# A nanobody against an Ignavibacteria RelE/ParE family toxin

The target was a type II toxin-antitoxin system RelE/ParE family toxin from Ignavibacteria.

Target sequence: MPFVVLIPKKVEKQIAALPVEVIERVLLLLGGLTNNPFPQNSKKLKNRNGYRLRIGEYRIIYEINENERSIIVLRVAHRKEVYKK

Starting nanobody, numbered sequentially along the chain: QVQLVESGGGLVQAGGSLRLSCAASGYTSSILAMGWFRQAPGKEREGVAAMNLRSGSTLYADSVKGRFTISRDKGKNTVYLQMDSLKPEDTATYYCAAFVLRGSSGSYIQWGQGTQVTVSS

The two are predicted to dock like this:
Amino acid sequence: MPFVVLIPKKVEKQIAALPVEVIERVLLLLGGLTNNPFPQNSKKLKNRNGYRLRIGEYRIIYEINENERSIIVLRVAHRKEVYKK
Amino acid sequence: QVQLVESGGGLVQAGGSLRLSCAASGYTSSILAMGWFRQAPGKEREGVAAMNLRSGSTLYADSVKGRFTISRDKGKNTVYLQMDSLKPEDTATYYCAAFVLRGSSGSYIQWGQGTQVTVSS
Repeated sequence: MPFVVLIPKKVEKQIAALPVEVIERVLLLLGGLTNNPFPQNSKKLKNRNGYRLRIGEYRIIYEINENERSIIVLRVAHRKEVYKK
Repeated sequence: QVQLVESGGGLVQAGGSLRLSCAASGYTSSILAMGWFRQAPGKEREGVAAMNLRSGSTLYADSVKGRFTISRDKGKNTVYLQMDSLKPEDTATYYCAAFVLRGSSGSYIQWGQGTQVTVSS
């Protein structure tokens, strides 16, 4: 049963602020998580819960709820900004 | 709400071609990108091609570059996947997906029902 990818309103604003050319890459990466929440290019974060995907200079931070079969996107930001908030 | 309907799948011999269509309806102005994924039995669903509907920018999986082309119908939210030089390895259920921006409950990925592509050797 595939995972449901949830994108909170705060994160929606972060995605809307991305360069327009990044949007198709976001679709492919997030779509891939529905069947594999642990792709090869994902890494578990040190010193905090969650996982990180890379899109060029940008990072997607997410957590996995196995019981609910859901993935919540926590942050989408430039690599220089992703650790400040 | 956005609905996606795929069509165009079928049986084809290796070396042949097929063209898939995915028609979007509903709140289509909120769709930022559309793309194609595929899933073979016993394998994970994988991304094949995607298009930014605002810029027209495209992205392809390495395994299909030069053989598959994503395109769209001007003025409508219908995307196509032209599949040329098909190989038995391309056999899969092909799914259309849309990245939908929605202001009240957040963005989401909408999926179609899938269409079967079978490539015989």

All structures and binding effects described here were computed, and none were measured.

## CDR3 along the target's first strand

Binding-wise, the F99→T/Y108→A candidate was predicted to be about level with the template (the best design so far, here the starting nanobody). In CDR3, F99 had packed against target I7, I15 and L27, whereas the smaller threonine kept only L27. Position 108 remained peripheral, and framework R45 lost its hydrogen bond to target N35. These losses cost surprisingly little, and neither substitution was kept.

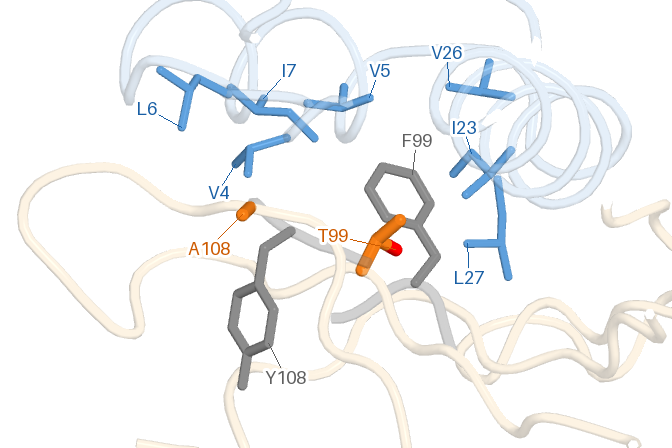
F99→T/Y108→A near target V5, I7 and L27, with old side chains gray, new ones orange and target residues blue. Dashes in these pictures mark polar contacts in a single prediction; the text counts only contacts that most of the models share.

Following Y108→D alone, the complex showed essentially unchanged predicted binding. Tyrosine had grazed target I7, and aspartate grazed V5, so this position probably contributed little. The hydrogen bonds from binder R45 to target N35 and from binder S107 to target E12 both disappeared, without an evident penalty.

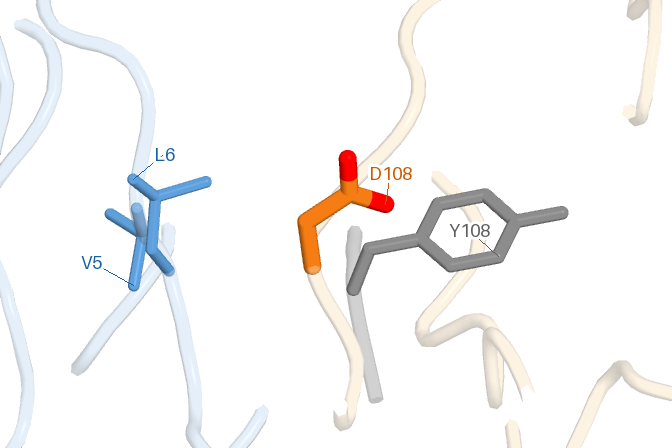
Y108→D beside target V5 and L6.

## CDR2 and the helix around target E24

Next came a candidate carrying M51→W/L59→I, which underperformed the template in predicted binding. M51 had only brushed target E24, while L59 lay against E24, R25 and L28. The candidate could not be placed reliably on the target. Either the bulky tryptophan or isoleucine's different branching may have disturbed the fit.

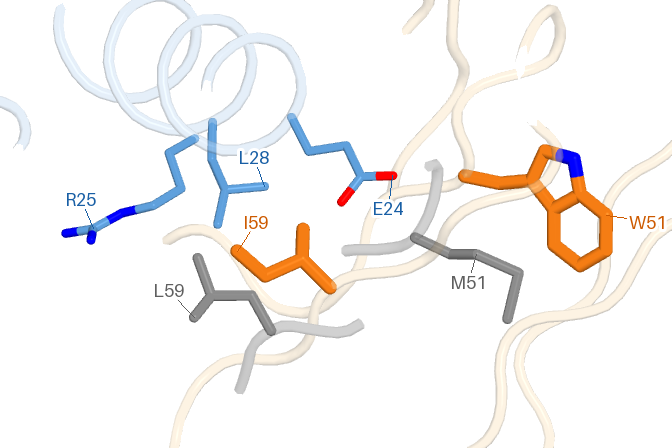
M51→W/L59→I near target E24, R25 and L28.

With N52→R/S55→V, predicted affinity was lowered relative to the template. N52 had hydrogen-bonded to the backbone of target V20, and S55 had rested against that residue. No dependable binding geometry emerged. Arginine might seem suited to nearby target E24, but either larger side chain could have crowded this approach.

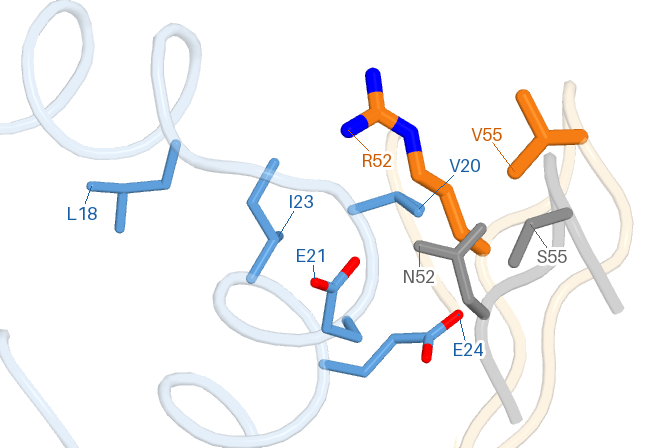
N52→R/S55→V near target V20, I23 and E24.

## CDR1 and the neighboring loops

The verdict on L32→Y/G35→P was improved predicted affinity. In CDR1, L32 had packed on target I23, whereas tyrosine lightly touched I7 and E12. Position 35 shifted its faint contact from target L27 to L28. More happened elsewhere: binder F99 gained packing on target L30, binder I109 reached target V5, and framework W111 hydrogen-bonded to target T34, although binder L101 stopped packing on E12.

The pair may have reseated the binder, perhaps helped by proline's rigidity, but their contributions could not be separated. This candidate became the template.

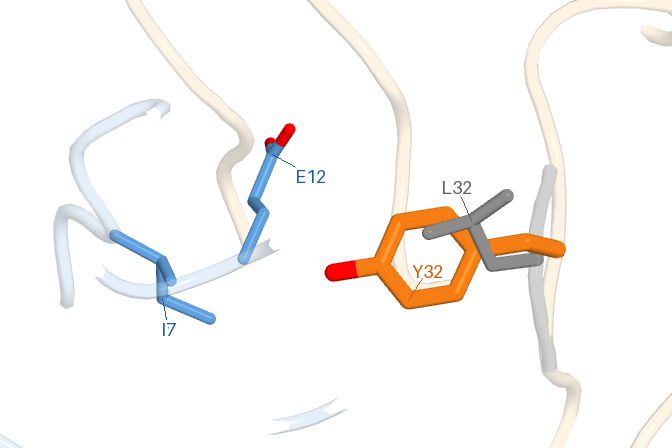
L32→Y near target I7 and E12, with the old binder laid onto the new pose.

In modelled binding, the S107→A candidate was impaired. This CDR3 serine had paired backbone to backbone with target I7, and had engaged target E12 through packing and hydrogen bonds from both backbone and side chain. Alanine preserved the I7 pairing and packed there, but lost E12. Binder L101 regained packing on E12, while W111 lost its bond to target T34. The hydroxyl seemed to help anchor the loop in this template.

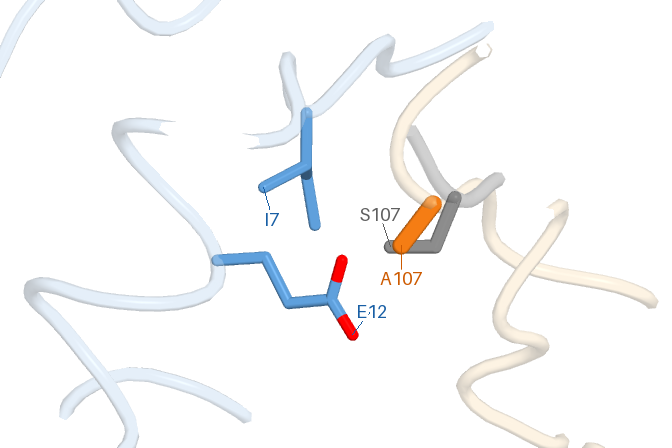
S107→A beside target I7 and E12.

After S107→D, the complex showed severely impaired predicted binding, with no reliable placement of the binder. Aspartate cannot normally donate the hydrogen bond that serine offered target E12, and its negative charge would probably repel that glutamate.

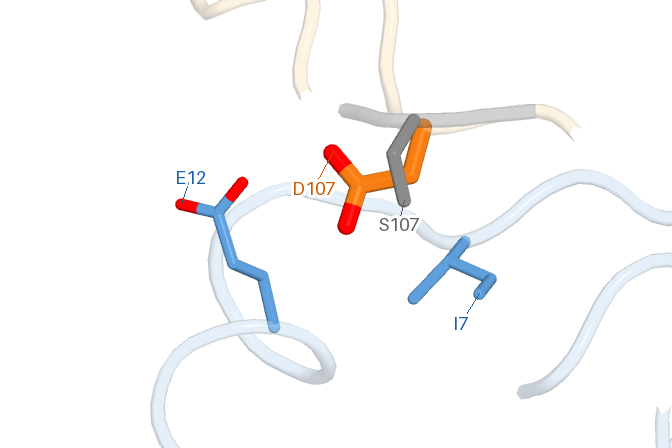
S107→D beside target I7 and E12.

The candidate carrying F99→M fell far below the template in predicted binding. Phenylalanine had covered target I7, L27 and L30, and the methionine version yielded no trustworthy complex. A flexible chain may have filled this hydrophobic patch less well than a flat ring. Since threonine had been tolerated earlier alongside Y108→A, any need for the ring apparently depended on the surrounding design.

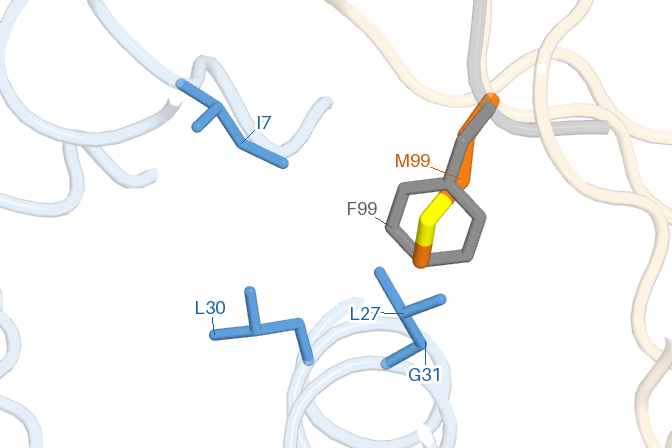
F99→M near target I7, L27 and L30.

With N52→F, computed affinity dropped sharply. In this template, N52 in CDR2 only skimmed target I23 and E24, yet replacing it left the binding geometry unresolved. Those light contacts did not explain so large an effect, though limited room would fit both this result and the earlier arginine candidate.

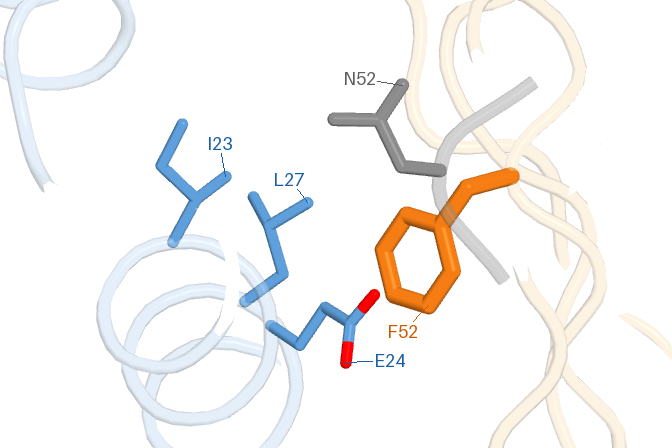
N52→F near target I23, E24 and L27.

## The loops facing target V5 to E12

For Y32→D/G106→Y, predicted affinity was greatly diminished. Y32 had lightly touched target I7 and E12, and G106 in CDR3 had skirted I7, P8, K9 and E12. No convincing complex was found. Possible causes included a new negative charge near E12 and a large ring where there had been no side chain.

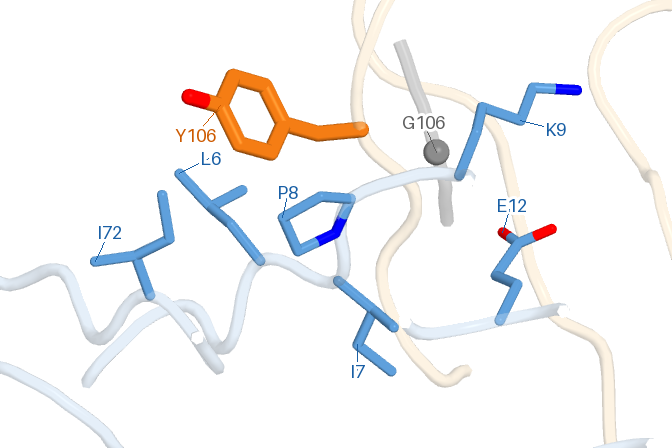
G106→Y near target I7, P8, K9 and E12.

Binding-wise, the Y32→H/G106→A candidate was also predicted to be much worse. These milder substitutions kept a ring at 32 and added just a methyl at 106, yet the binder again lacked a reliable position. The pair could not reveal which substitution was responsible.

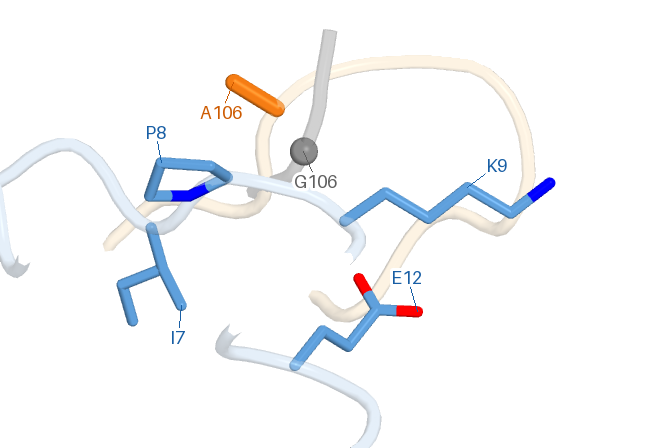
G106→A near target I7, P8, K9 and E12.

Following F99→Y/Y108→N, modelled binding was heavily impaired and the pose became uncertain. Y108 had only grazed target V5 and L6, and that position had tolerated replacement in the starting design. I would therefore suspect the hydroxyl added at 99, facing hydrophobic target I7, L27 and L30, though it was not tested alone.

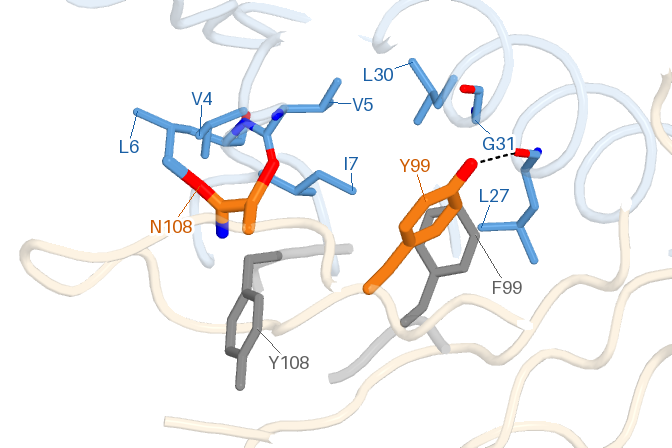
F99→Y/Y108→N near target V5, L6, I7, L27 and L30.

A candidate with only G106→S badly underperformed the template in predicted binding, and gave no credible pose. Here the effect of replacing glycine was isolated. Its closeness to target I7, P8, K9 and E12 may have left no room for a side chain, or the loop may have needed glycine's unusual backbone angles. Either would also fit the tyrosine and alanine candidates.

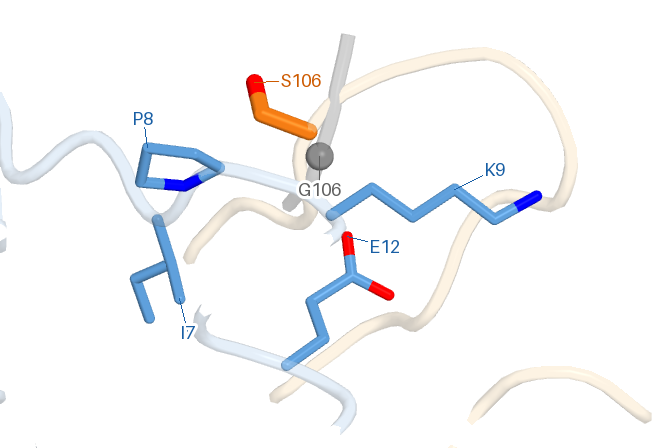
G106→S near target I7, P8, K9 and E12.

With Y108→R/I109→L, expected affinity was far lower, and the complex could not be modelled with confidence. In CDR3, I109 had packed against target V5 and L30. Leucine is similarly hydrophobic but branches differently, which may have spoiled that fit. A contribution from the new charge at 108 could not be excluded.

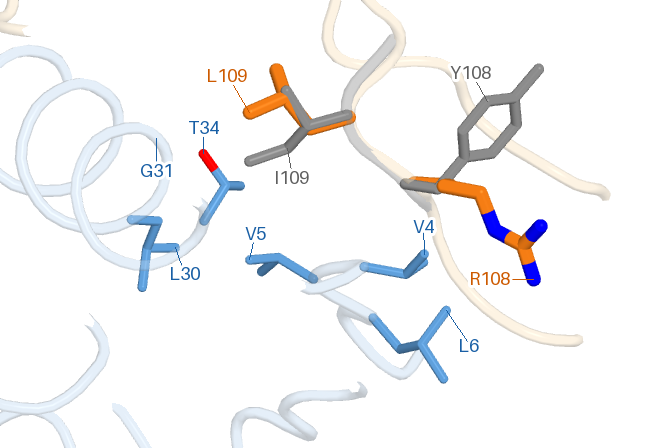
Y108→R/I109→L near target V5, L6, L30 and T34.

## Around target K9 and E12, and the adjoining helix

The result for L101→R was a large gain in predicted affinity. This CDR3 leucine had made only glancing contact with target E12, whereas arginine formed a salt bridge with it. Binder N52 also gained a hydrogen bond to target E24. A long, positive side chain plausibly suited the acidic neighbor much better than a hydrocarbon did. This candidate became the template.

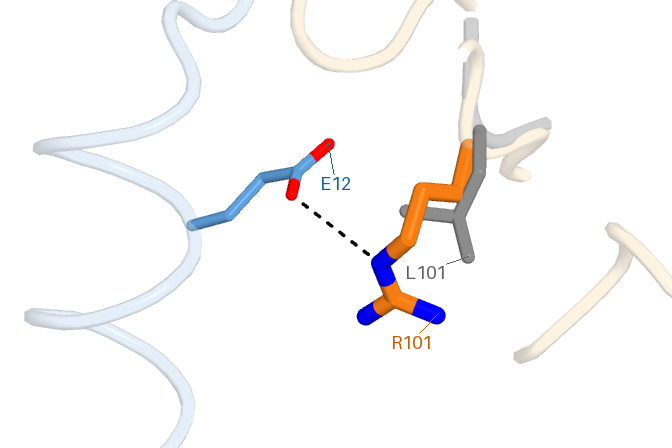
L101→R beside target E12.

On this template, the S107→A candidate was strongly impaired in predicted binding. As before, alanine held the backbone pairing with target I7 and packed against it, but gave up serine's contacts with target E12. New packing between binder Y32 and target L27 did not compensate. R101 apparently could not stand in for the serine.

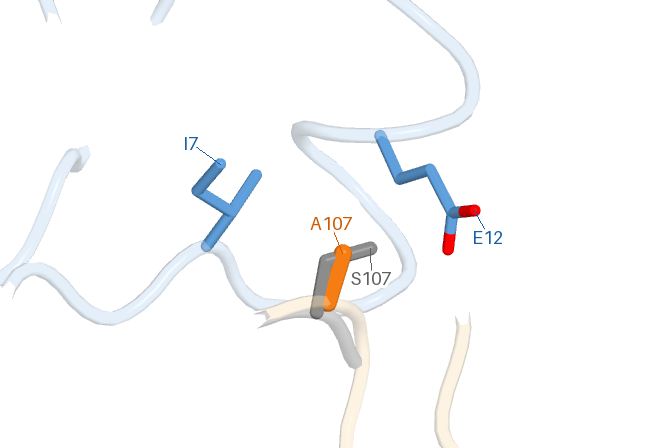
S107→A beside target I7 and E12.

After N52→Y/I109→Y, the complex showed much weaker predicted binding and no dependable arrangement. N52 had been hydrogen-bonded to target E24, and I109 had packed on target V5. Either tyrosine could have been too bulky, and phenylalanine alone at 52 had already fared poorly.

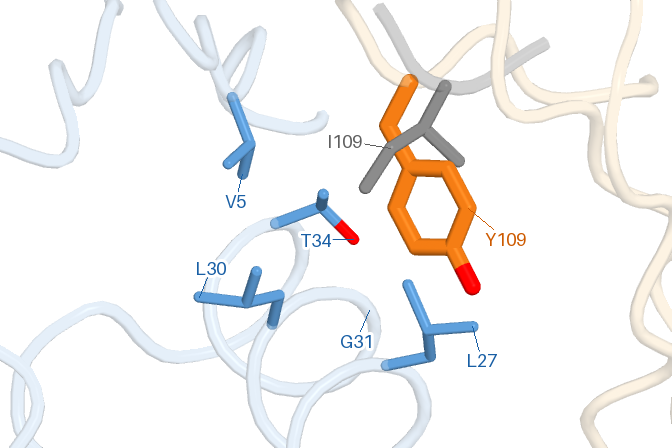
I109→Y near target V5, L27, L30 and T34.

The candidate carrying M34→V/S104→R outperformed the template in predicted binding. Neither residue at 34 in CDR1 made a persistent target contact, and position 104 in CDR3 only brushed target K9 before and after. Framework E44 lost its packing on target N36. The contacts did not explain the gain, and neither substitution could be credited alone. Both were carried into the template.

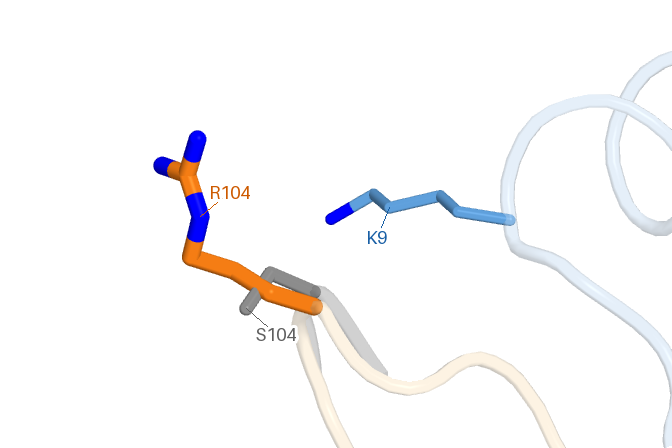
S104→R beside target K9.

With R101→L/R104→S, predicted affinity fell steeply. Both arginines reverted to their starting residues, while V34 stayed. Light contacts with target E12 and K9, respectively, persisted, and binder S57 gained a hydrogen bond to target E24. R101 had itself only grazed E12 in this template, so a lost salt bridge could not simply explain the drop. Longer-range electrostatics or loop shape may have mattered. The template was retained.

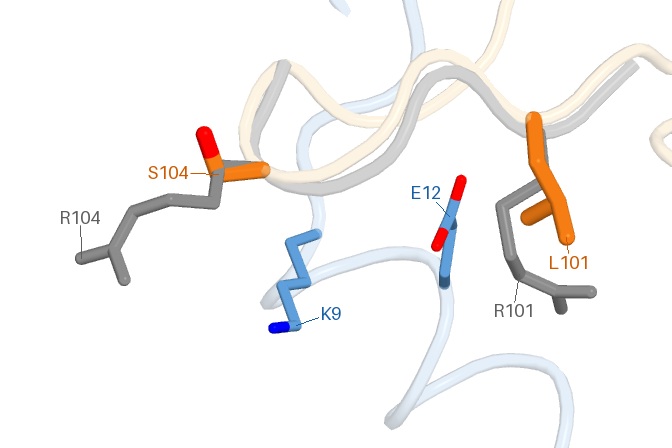
R101→L/R104→S near target K9 and E12.

## What this target wants from a binder

The best design overall carried L32→Y/M34→V/G35→P/L101→R/S104→R. It had a confidently modelled interface and was predicted to bind far better than the starting nanobody.

Final sequence: QVQLVESGGGLVQAGGSLRLSCAASGYTSSIYAVPWFRQAPGKEREGVAAMNLRSGSTLYADSVKGRFTISRDKGKNTVYLQMDSLKPEDTATYYCAAFVRRGRSGSYIQWGQGTQVTVSS

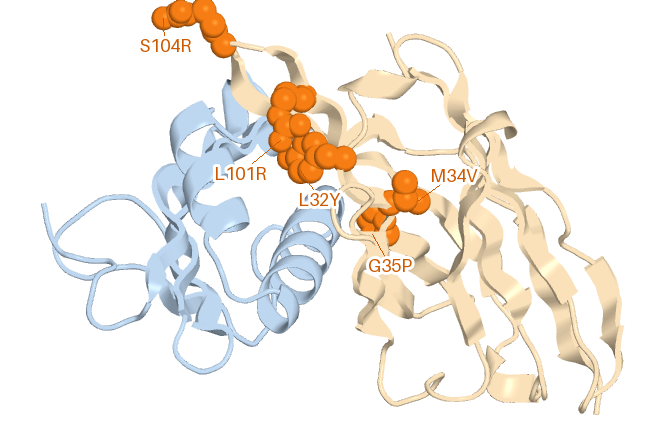
The whole final complex, with the target pale blue, the binder pale orange and side chains that differ from the start as orange spheres.

The predictions favored hydrophobic cover for the target's strand and helix: binder F99 over target I7, L27 and L30, and binder I109 on target V5. The framework extended this surface, with F37 on target L28 and G31, W111 packing on G31 and hydrogen-bonding to T34, and R45 hydrogen-bonding to N35. These framework positions were never varied. In CDR2, A50, a compact N52 and L59 lay around target E24.

Near target E12, the predictions favored glycine at binder 106, a small hydrogen-bond donor at 107 with its backbone paired to target I7, and arginine at 101. Arginine gave the clearest single-substitution gain, although its salt bridge did not persist in the final model. Y32/P35 and V34/R104 were supported only as pairs.

The predictions argued against a side chain at binder 106, alanine or an acid at 107, bulk at 52, and replacing F99 in the improved interface. Replacements at 109 also fared poorly, though always with a second substitution. Faint contact was no guarantee that a position was free to change: Y108 was replaceable in the starting design, while G106 tolerated nothing that was tried.